# Side chain changes in a nanobody against a PIN domain protein

The surface our binder covers combines a helix face with largely hydrophobic strand and loop residues. It belongs to a PIN domain-containing protein from a Flavobacteriales bacterium, and the binder is a 123-residue nanobody.

Target: MMRVLVDSDVVIAAMAGNEDQSASSTVVMNALSAGAFTGLTTPILLANIMYILGNKWRVSRKYQDRPRVARAMNSLLPMFTLLPVNMADFYASLASEFADLEDAVQHSAAVHAGNVDAILTCNVKDYRTASLP

Starting design: QVQLVESGGGLVQAGGSLRLSCAASESIFRSLNMGWFRQAPGPEREFVATIRSSDGSTYYRNSVKGRFTISRDNAKNTVYLQMNNMKPEDTAVYYCAAFVELVVGRGYLPLYWGQGTQVTVSS

The predicted pose of the binder on its target:
Amino acid sequence: MMRVLVDSDVVIAAMAGNEDQSASSTVVMNALSAGAFTGLTTPILLANIMYILGNKWRVSRKYQDRPRVARAMNSLLPMFTLLPVNMADFYASLASEFADLEDAVQHSAAVHAGNVDAILTCNVKDYRTASLP
Amino acid sequence: QVQLVESGGGLVQAGGSLRLSCAASESIFRSLNMGWFRQAPGPEREFVATIRSSDGSTYYRNSVKGRFTISRDNAKNTVYLQMNNMKPEDTAVYYCAAFVELVVGRGYLPLYWGQGTQVTVSS
């Protein structure tokens, strides 16, 4: 079964995107839920998802709708296997040619795991020079 | 839950033609690339032809170029495989698939498969 790192933007588009952004991501997330592939994530990607959803789902300008965010996260967490992120991944990001250093950390974590078959993202250009072993 | 439905398989004489159809749900058809794979007696499915949902561009396995044509009918959410000048080595179970292109390595991630349809080419 293929092991696939799913970028936060795919998850966010499925959960909270507009109709155009969400259609493809929803099809991917439904396939993941049905077991078409093994979904991988990182602690950083999960934190990013929580942060973005918390900014989108608010009860006031000051306060997030924390129960809504928590319900979404509780539904998402069981779908994924967590990849570790180490200090070496941050050093690799800083030495990389990635435009987005956070994306470079996720890529480094996938390379270090050694068994990641693919990365799915809505932002393909950030990964155009990436490779996996 | 059936997302892709193949039809059109059967028995054909060498040199003959068949047309396979794959009906998909609207959400899959709009959102995913579509293609045909086949499995002869033996362990592995092999790529036959694909068509991209965004621009209709096509790719073919070398052994079928010039003989097979993949196409889309957007009104019917259906992908076709026209198979001409068929040869005994084309004998296989043919599978429709819906997939995303992978970002790294530019391979395929099949998300949905049809049930398969048998194609037999006799001499």
């Amino acid at each position: 079964m293929m092991r696939v790192l799913v970028d936060s933007d795919v998850v966010i588009a499925a959960m909270a995107g507009n109709e155009d952004q969400s259609a493809s991501s929803t099809v991917v997330m439904n396939a993941l839920s049905a077991g078409a592939f093994t979904g991988l994530t990182t602690p950083i990607l999960l934190a990013n998802i929580m942060y973005i959803l918390g900014n989108k789902w608010r009860v006031s300008r000051k306060y997030q709708d924390r129960p809504r965010v928590a319900r979404a996260m509780n539904s998402l967490l069981p779908m994924f296997t967590l990849l570790p992120v180490n200090m070496a991944d941050f050093y690799a990001s800083l030495a990389s040619e990635f435009a987005d250093l956070e994306d470079a950390v996720q890529h480094s974590a996938a390379v270090h795991a050694g068994n990641v078959d693919a990365i799915l993202t809505c932002n393909v250009k950030d990964y155009r020079t990436a490779s996996l072993p | 839950q059936v997302q892709l439905v193949e039809s059109g398989g059967g028995l054909v004489q060498a040199g003959g033609s068949l047309r396979l159809s794959c009906a998909a749900s609207e959400s899959i058809f709009r959102s995913l690339n579509m293609g045909w794979f086949r499995q002869a007696p033996g362990p592995e499915r092999e790529f036959v032809a694909t068509i991209r949902s965004s621009d209709g561009s096509t790719y073919y396995r070398n052994s079928v170029k010039g003989r097979f044509t993949i196409s889309r009918d957007n009104a019917k959410n259906t992908v076709y495989l026209q198979m001409n000048n068929m040869k005994p080595e084309d004998t296989a179970v043919y599978y429709c698939a819906a997939f995303v292109e992978l970002v790294v390595g530019r391979g395929y991630l099949p998300l949905y498969w049809g049930q398969g349809t048998q194609v037999t080419v006799s001499s």

Every structure and binding outcome here is computed, and none is measured. Numbering runs sequentially along each chain, without an antibody scheme.

At the start, the binder's CDR1 loop rests on target helix residues S24 and V27, while CDR3 reaches from that helix across the strands. Each round makes one change to the working design, the best so far.

## Round 1: S31D

Binder S31, in CDR1, lies against target S24 and V27. S31D probably leaves the binder holding the target less tightly, so serine stays. Aspartate keeps only the V27 contact, and its negative charge may be unwelcome near target D20.

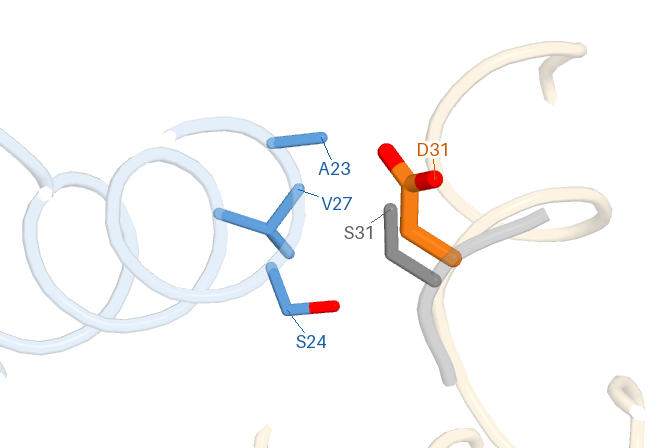
S31D beside target A23, S24 and V27, with the old side chain gray, the new one orange and target residues blue. The close-ups each come from a single predicted structure, whose polar contacts are dashed; the description keeps to bonds found in a majority of the models.

## Round 2: Y112R

Binder Y112, in CDR3, touches target A31 and is changed to arginine. What follows for predicted binding is severe impairment, and tyrosine stays. The binder can no longer be placed reliably. A flexible, charged chain presumably substitutes poorly for a ring against this nonpolar spot.

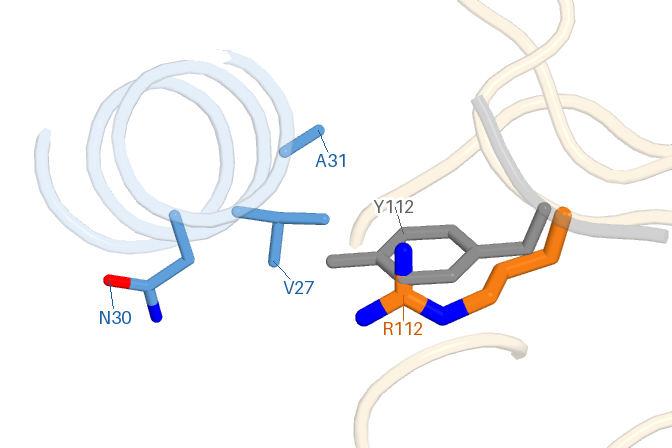
Y112R with target V27, N30 and A31.

## Round 3: V104L

Binder V104, in CDR3, contacts target A130, S131 and L132. Against the working design, V104L is predicted to bind about equally, so valine stays.

Leucine trades target S131 for I119 and Y127, and binder Y112 gains a hydrogen bond to the backbone of target V27. Extra contacts need not add up to better predicted binding.

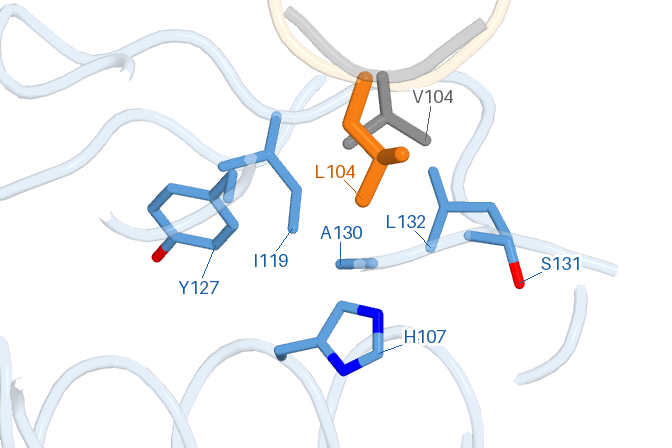
V104L among target H107, I119, Y127, A130, S131 and L132.

## Round 4: L111W

Binder L111, in CDR3, nestles among target V28, A31 and F37. Our model suggests that L111W greatly hinders recognition of the target, and we keep leucine. No dependable arrangement of the complex emerges. Tryptophan is also hydrophobic, so its bulk is the likely problem.

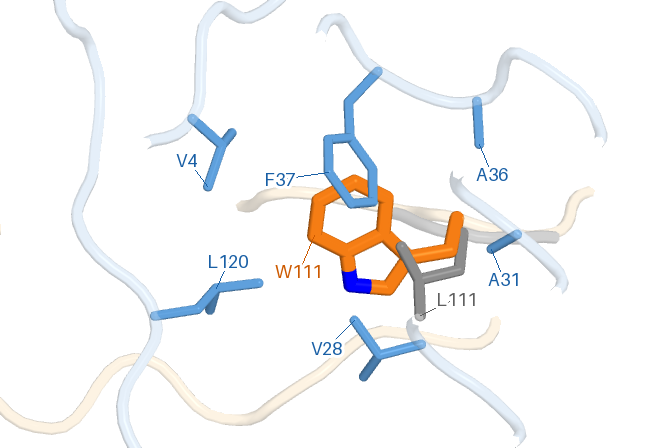
L111W laid onto the earlier design's pose, near target V28, A31 and F37.

## Round 5: S27F

Binder S27, in CDR1, only grazes target V27. The effect of S27F on binding is a probable impairment, so it is dropped.

Phenylalanine meets target A23, T26 and V27, and binder R106 forms a backbone-to-backbone hydrogen bond with target D117. However, binder S31 loses target S24, so the ring may gain its contacts by unseating the rest of CDR1.

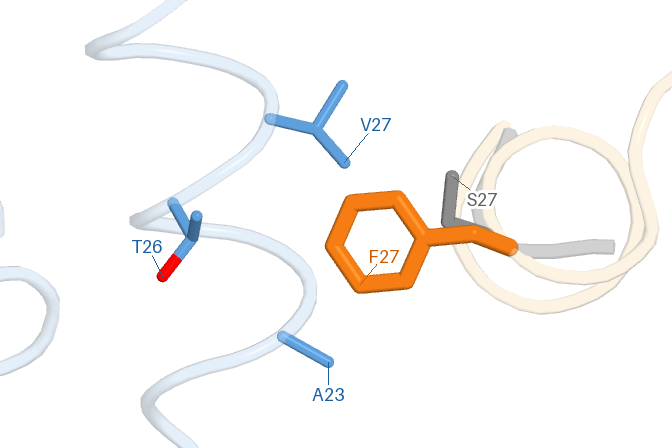
S27F with target A23, T26 and V27.

## Round 6: L32D

Binder L32, in CDR1, leans on target V27. When you put L32D into the binder, predicted affinity falls sharply, and leucine stays. Aspartate finds no lasting contact. Binder Y112 picks up target V27, while binder V103 loses target T121. A carboxylate is probably too costly to strip of water beside a valine.

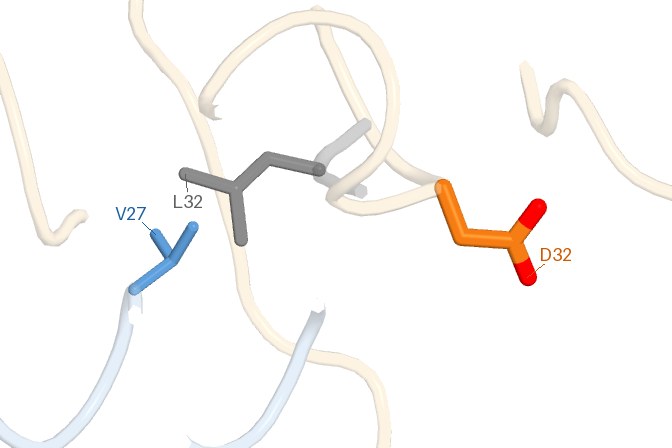
L32D beside target V27.

## Round 7: V104S

Binder V104 still rests on target A130, S131 and L132. V104S probably leaves the binder holding the target more tightly, and it joins the working design.

Serine itself makes no stable contact, and binder V103 loses target T121 and Y127. Binder Y112, however, now presses on target V27 and hydrogen bonds to the backbones of V27 and A31. Releasing one part of CDR3 may let another settle against the helix.

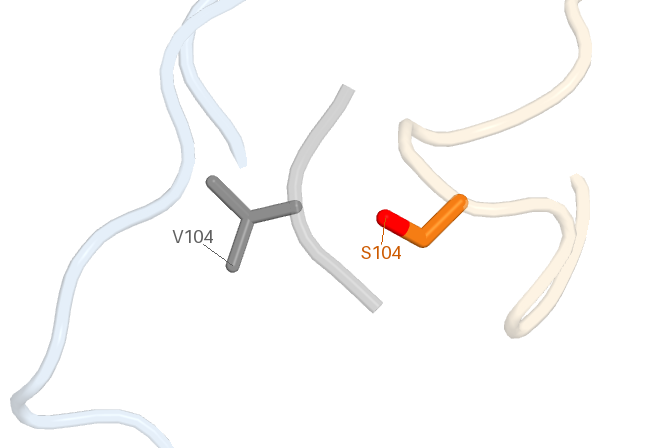
V104S, with the old binder laid onto the new pose and no target residue close enough to draw.

## Round 8: L109M

Binder L109, in CDR3, sits against target M2, V4 and F37 and is changed to methionine. A large loss of predicted binding follows, so leucine stays.

Methionine touches the same residues, but the binder shifts. Its V100 meets target L120, and its Y112 loses the hydrogen bonds to the target backbone. Leucine's branched shape may seat the loop in a way that flexible methionine cannot.

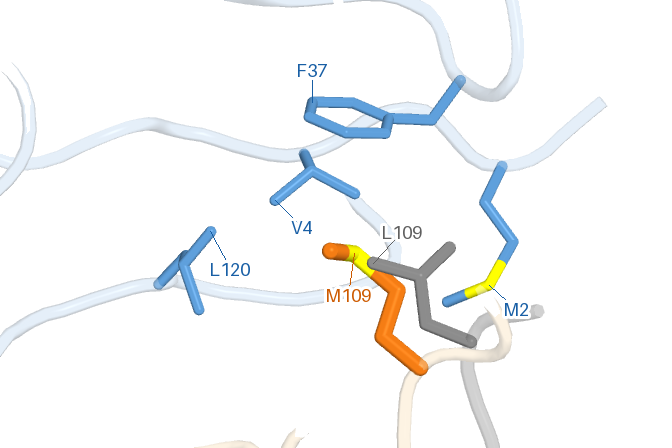
L109M with target M2, V4, F37 and L120.

## Round 9: E101R

Binder E101, in CDR3, has no persistent contact with the target. Compared with the working design, E101R is predicted to bind worse, and glutamate stays. Arginine finds no partner either, so the contacts do not explain the result.

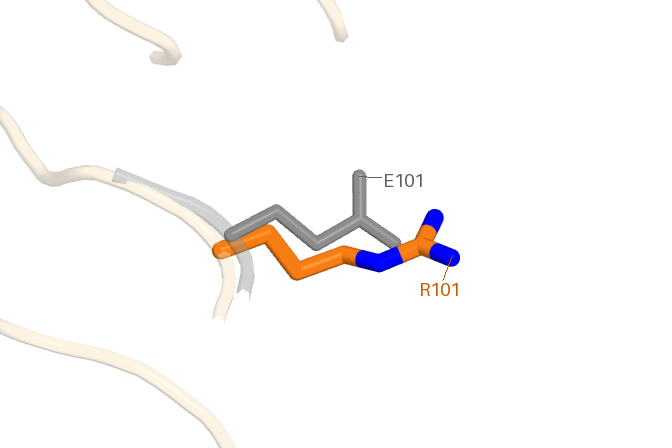
E101R, with no target residue close enough to draw.

## Round 10: L32V

Binder L32 contacts target V27. Our model suggests that L32V has little effect on recognition, and we keep leucine. Valine still touches V27, although binder Y112 loses its packing and hydrogen bond there. Taken with L32D, this suggests that nonpolar character matters more at position 32 than exact size.

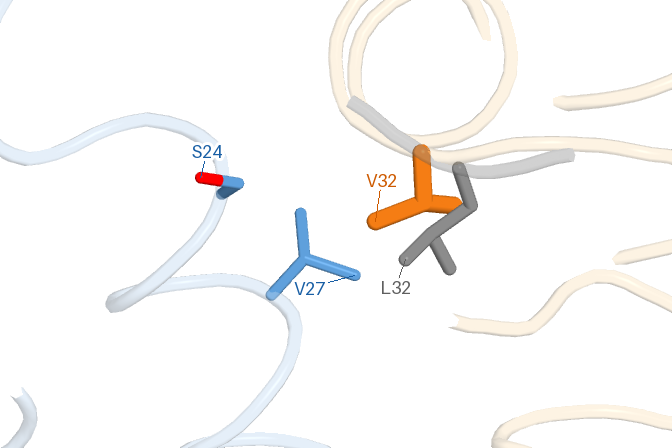
L32V with target S24 and V27.

## Round 11: S31H

Binder S31 touches target S24 and V27. For binding, S31H is a probable wash, so serine stays. Like aspartate, histidine keeps only part of this contact, here S24. It may be tolerated because it brings no negative charge near target D20.

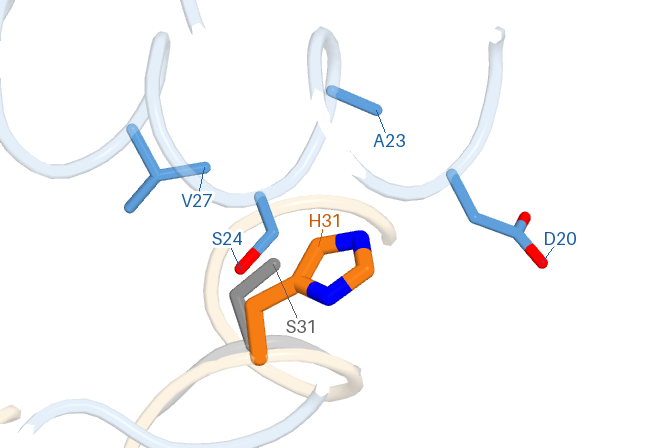
S31H with target D20, A23, S24 and V27.

## Round 12: L111E

Binder L111 lies among target V28, A31 and F37. When you put L111E into the binder, expected affinity drops steeply, and the change is discarded. The prediction offers no trustworthy placement for the binder. Glutamate is much nearer to leucine in size than tryptophan is, so the likely cost this time is burying a charge.

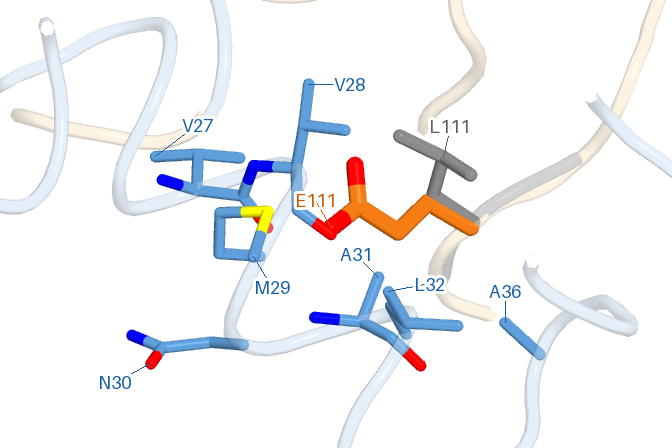
L111E laid onto the earlier design's pose, near target V28, A31 and A36.

## Round 13: S31G

Binder S31 rests on target S24 and V27, and glycine removes its side chain. S31G probably leaves the binder holding the target far less tightly, so it is set aside.

Glycine only brushes target A23 and S24. The binder shifts, and its Y112 loses the hydrogen bond to target V27. Lost packing and a floppier CDR1 could both contribute.

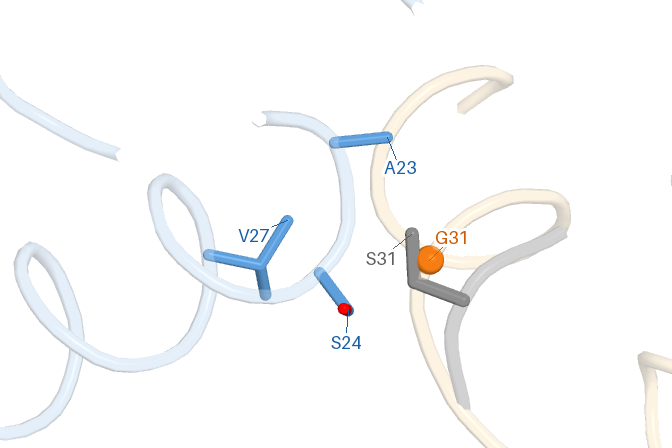
S31G with target A23, S24 and V27.

## Round 14: L109G

Binder L109, which covers target M2, V4 and F37, is changed to glycine. What follows is a major impairment of modelled binding, and leucine stays. No convincing complex forms, plausibly because CDR3 has lost a hydrophobic anchor.

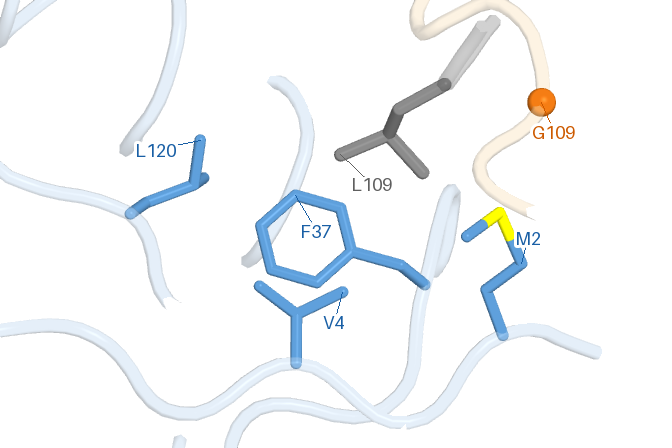
L109G laid onto the earlier design's pose, with target M2, V4, F37 and L120.

## Round 15: S31Y

Binder S31 lies against target S24 and V27. Set against the working design, S31Y is predicted to bind better, and it is carried forward.

Tyrosine rests on target A23 and S24 and hydrogen bonds to D20. Binder R30 gains a salt bridge with that same aspartate, and binder V103 regains target Y127. Tyrosine seems to suit this spot because its ring covers the helix while its hydroxyl reaches an acid that serine and histidine do not engage.

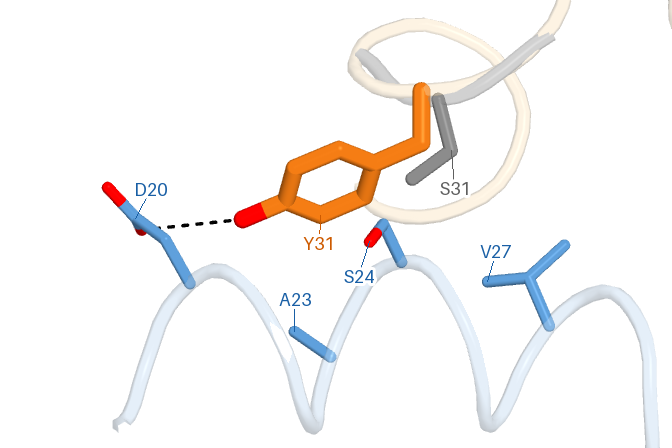
S31Y with target D20, A23, S24 and V27.

## Round 16: V100A

Binder V100, in CDR3, makes only glancing contact with target L120. Our model suggests that V100A hinders recognition, so valine stays. Alanine has no lasting contact with the target. Since so little contact is lost, valine may also help to shape CDR3.

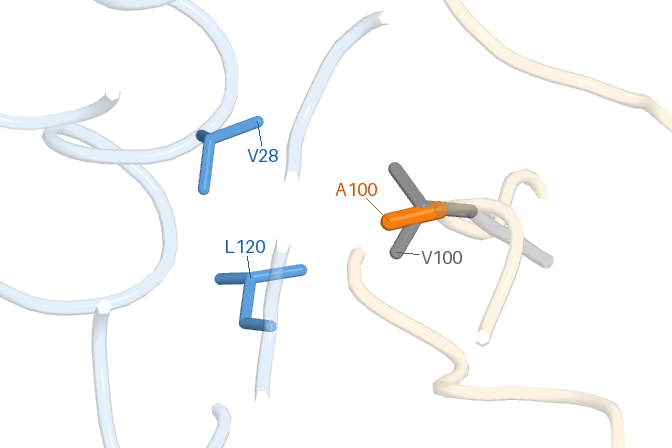
V100A with target V28 and L120.

## The final design

The best design overall carries S31Y and V104S. It is predicted to bind far better than the start, although confidence in its modelled interface is only moderate.

Final design: QVQLVESGGGLVQAGGSLRLSCAASESIFRYLNMGWFRQAPGPEREFVATIRSSDGSTYYRNSVKGRFTISRDNAKNTVYLQMNNMKPEDTAVYYCAAFVELVSGRGYLPLYWGQGTQVTVSS

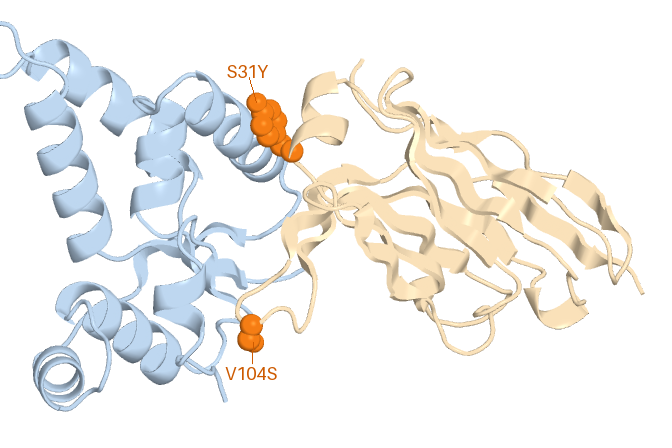
The whole final complex, with the target pale blue, the binder pale orange and the side chains changed by S31Y and V104S as orange spheres.

## What this target wants from a binder

The predictions favor a hydrophobic center in CDR3, with binder L109 on target M2, V4 and F37, and binder L111 on target V28, A31 and F37. Shape appears to count, since even hydrophobic replacements fare much worse than leucine. Beside them, binder Y112 supplies a ring and a hydrogen bond to the helix, while binder L102 and V103 touch target A118 and Y127. The predictions also favor keeping binder V100 and E101, with a small polar serine at 104.

In CDR1, they favor tyrosine at 31, which joins binder R30 in engaging target D20, and leucine or valine at 32 against target V27.

They disfavor the charged replacements tried at binder positions 31, 32, 101, 111 and 112, glycine at 31 or 109, and bulky rings at 27 or 111.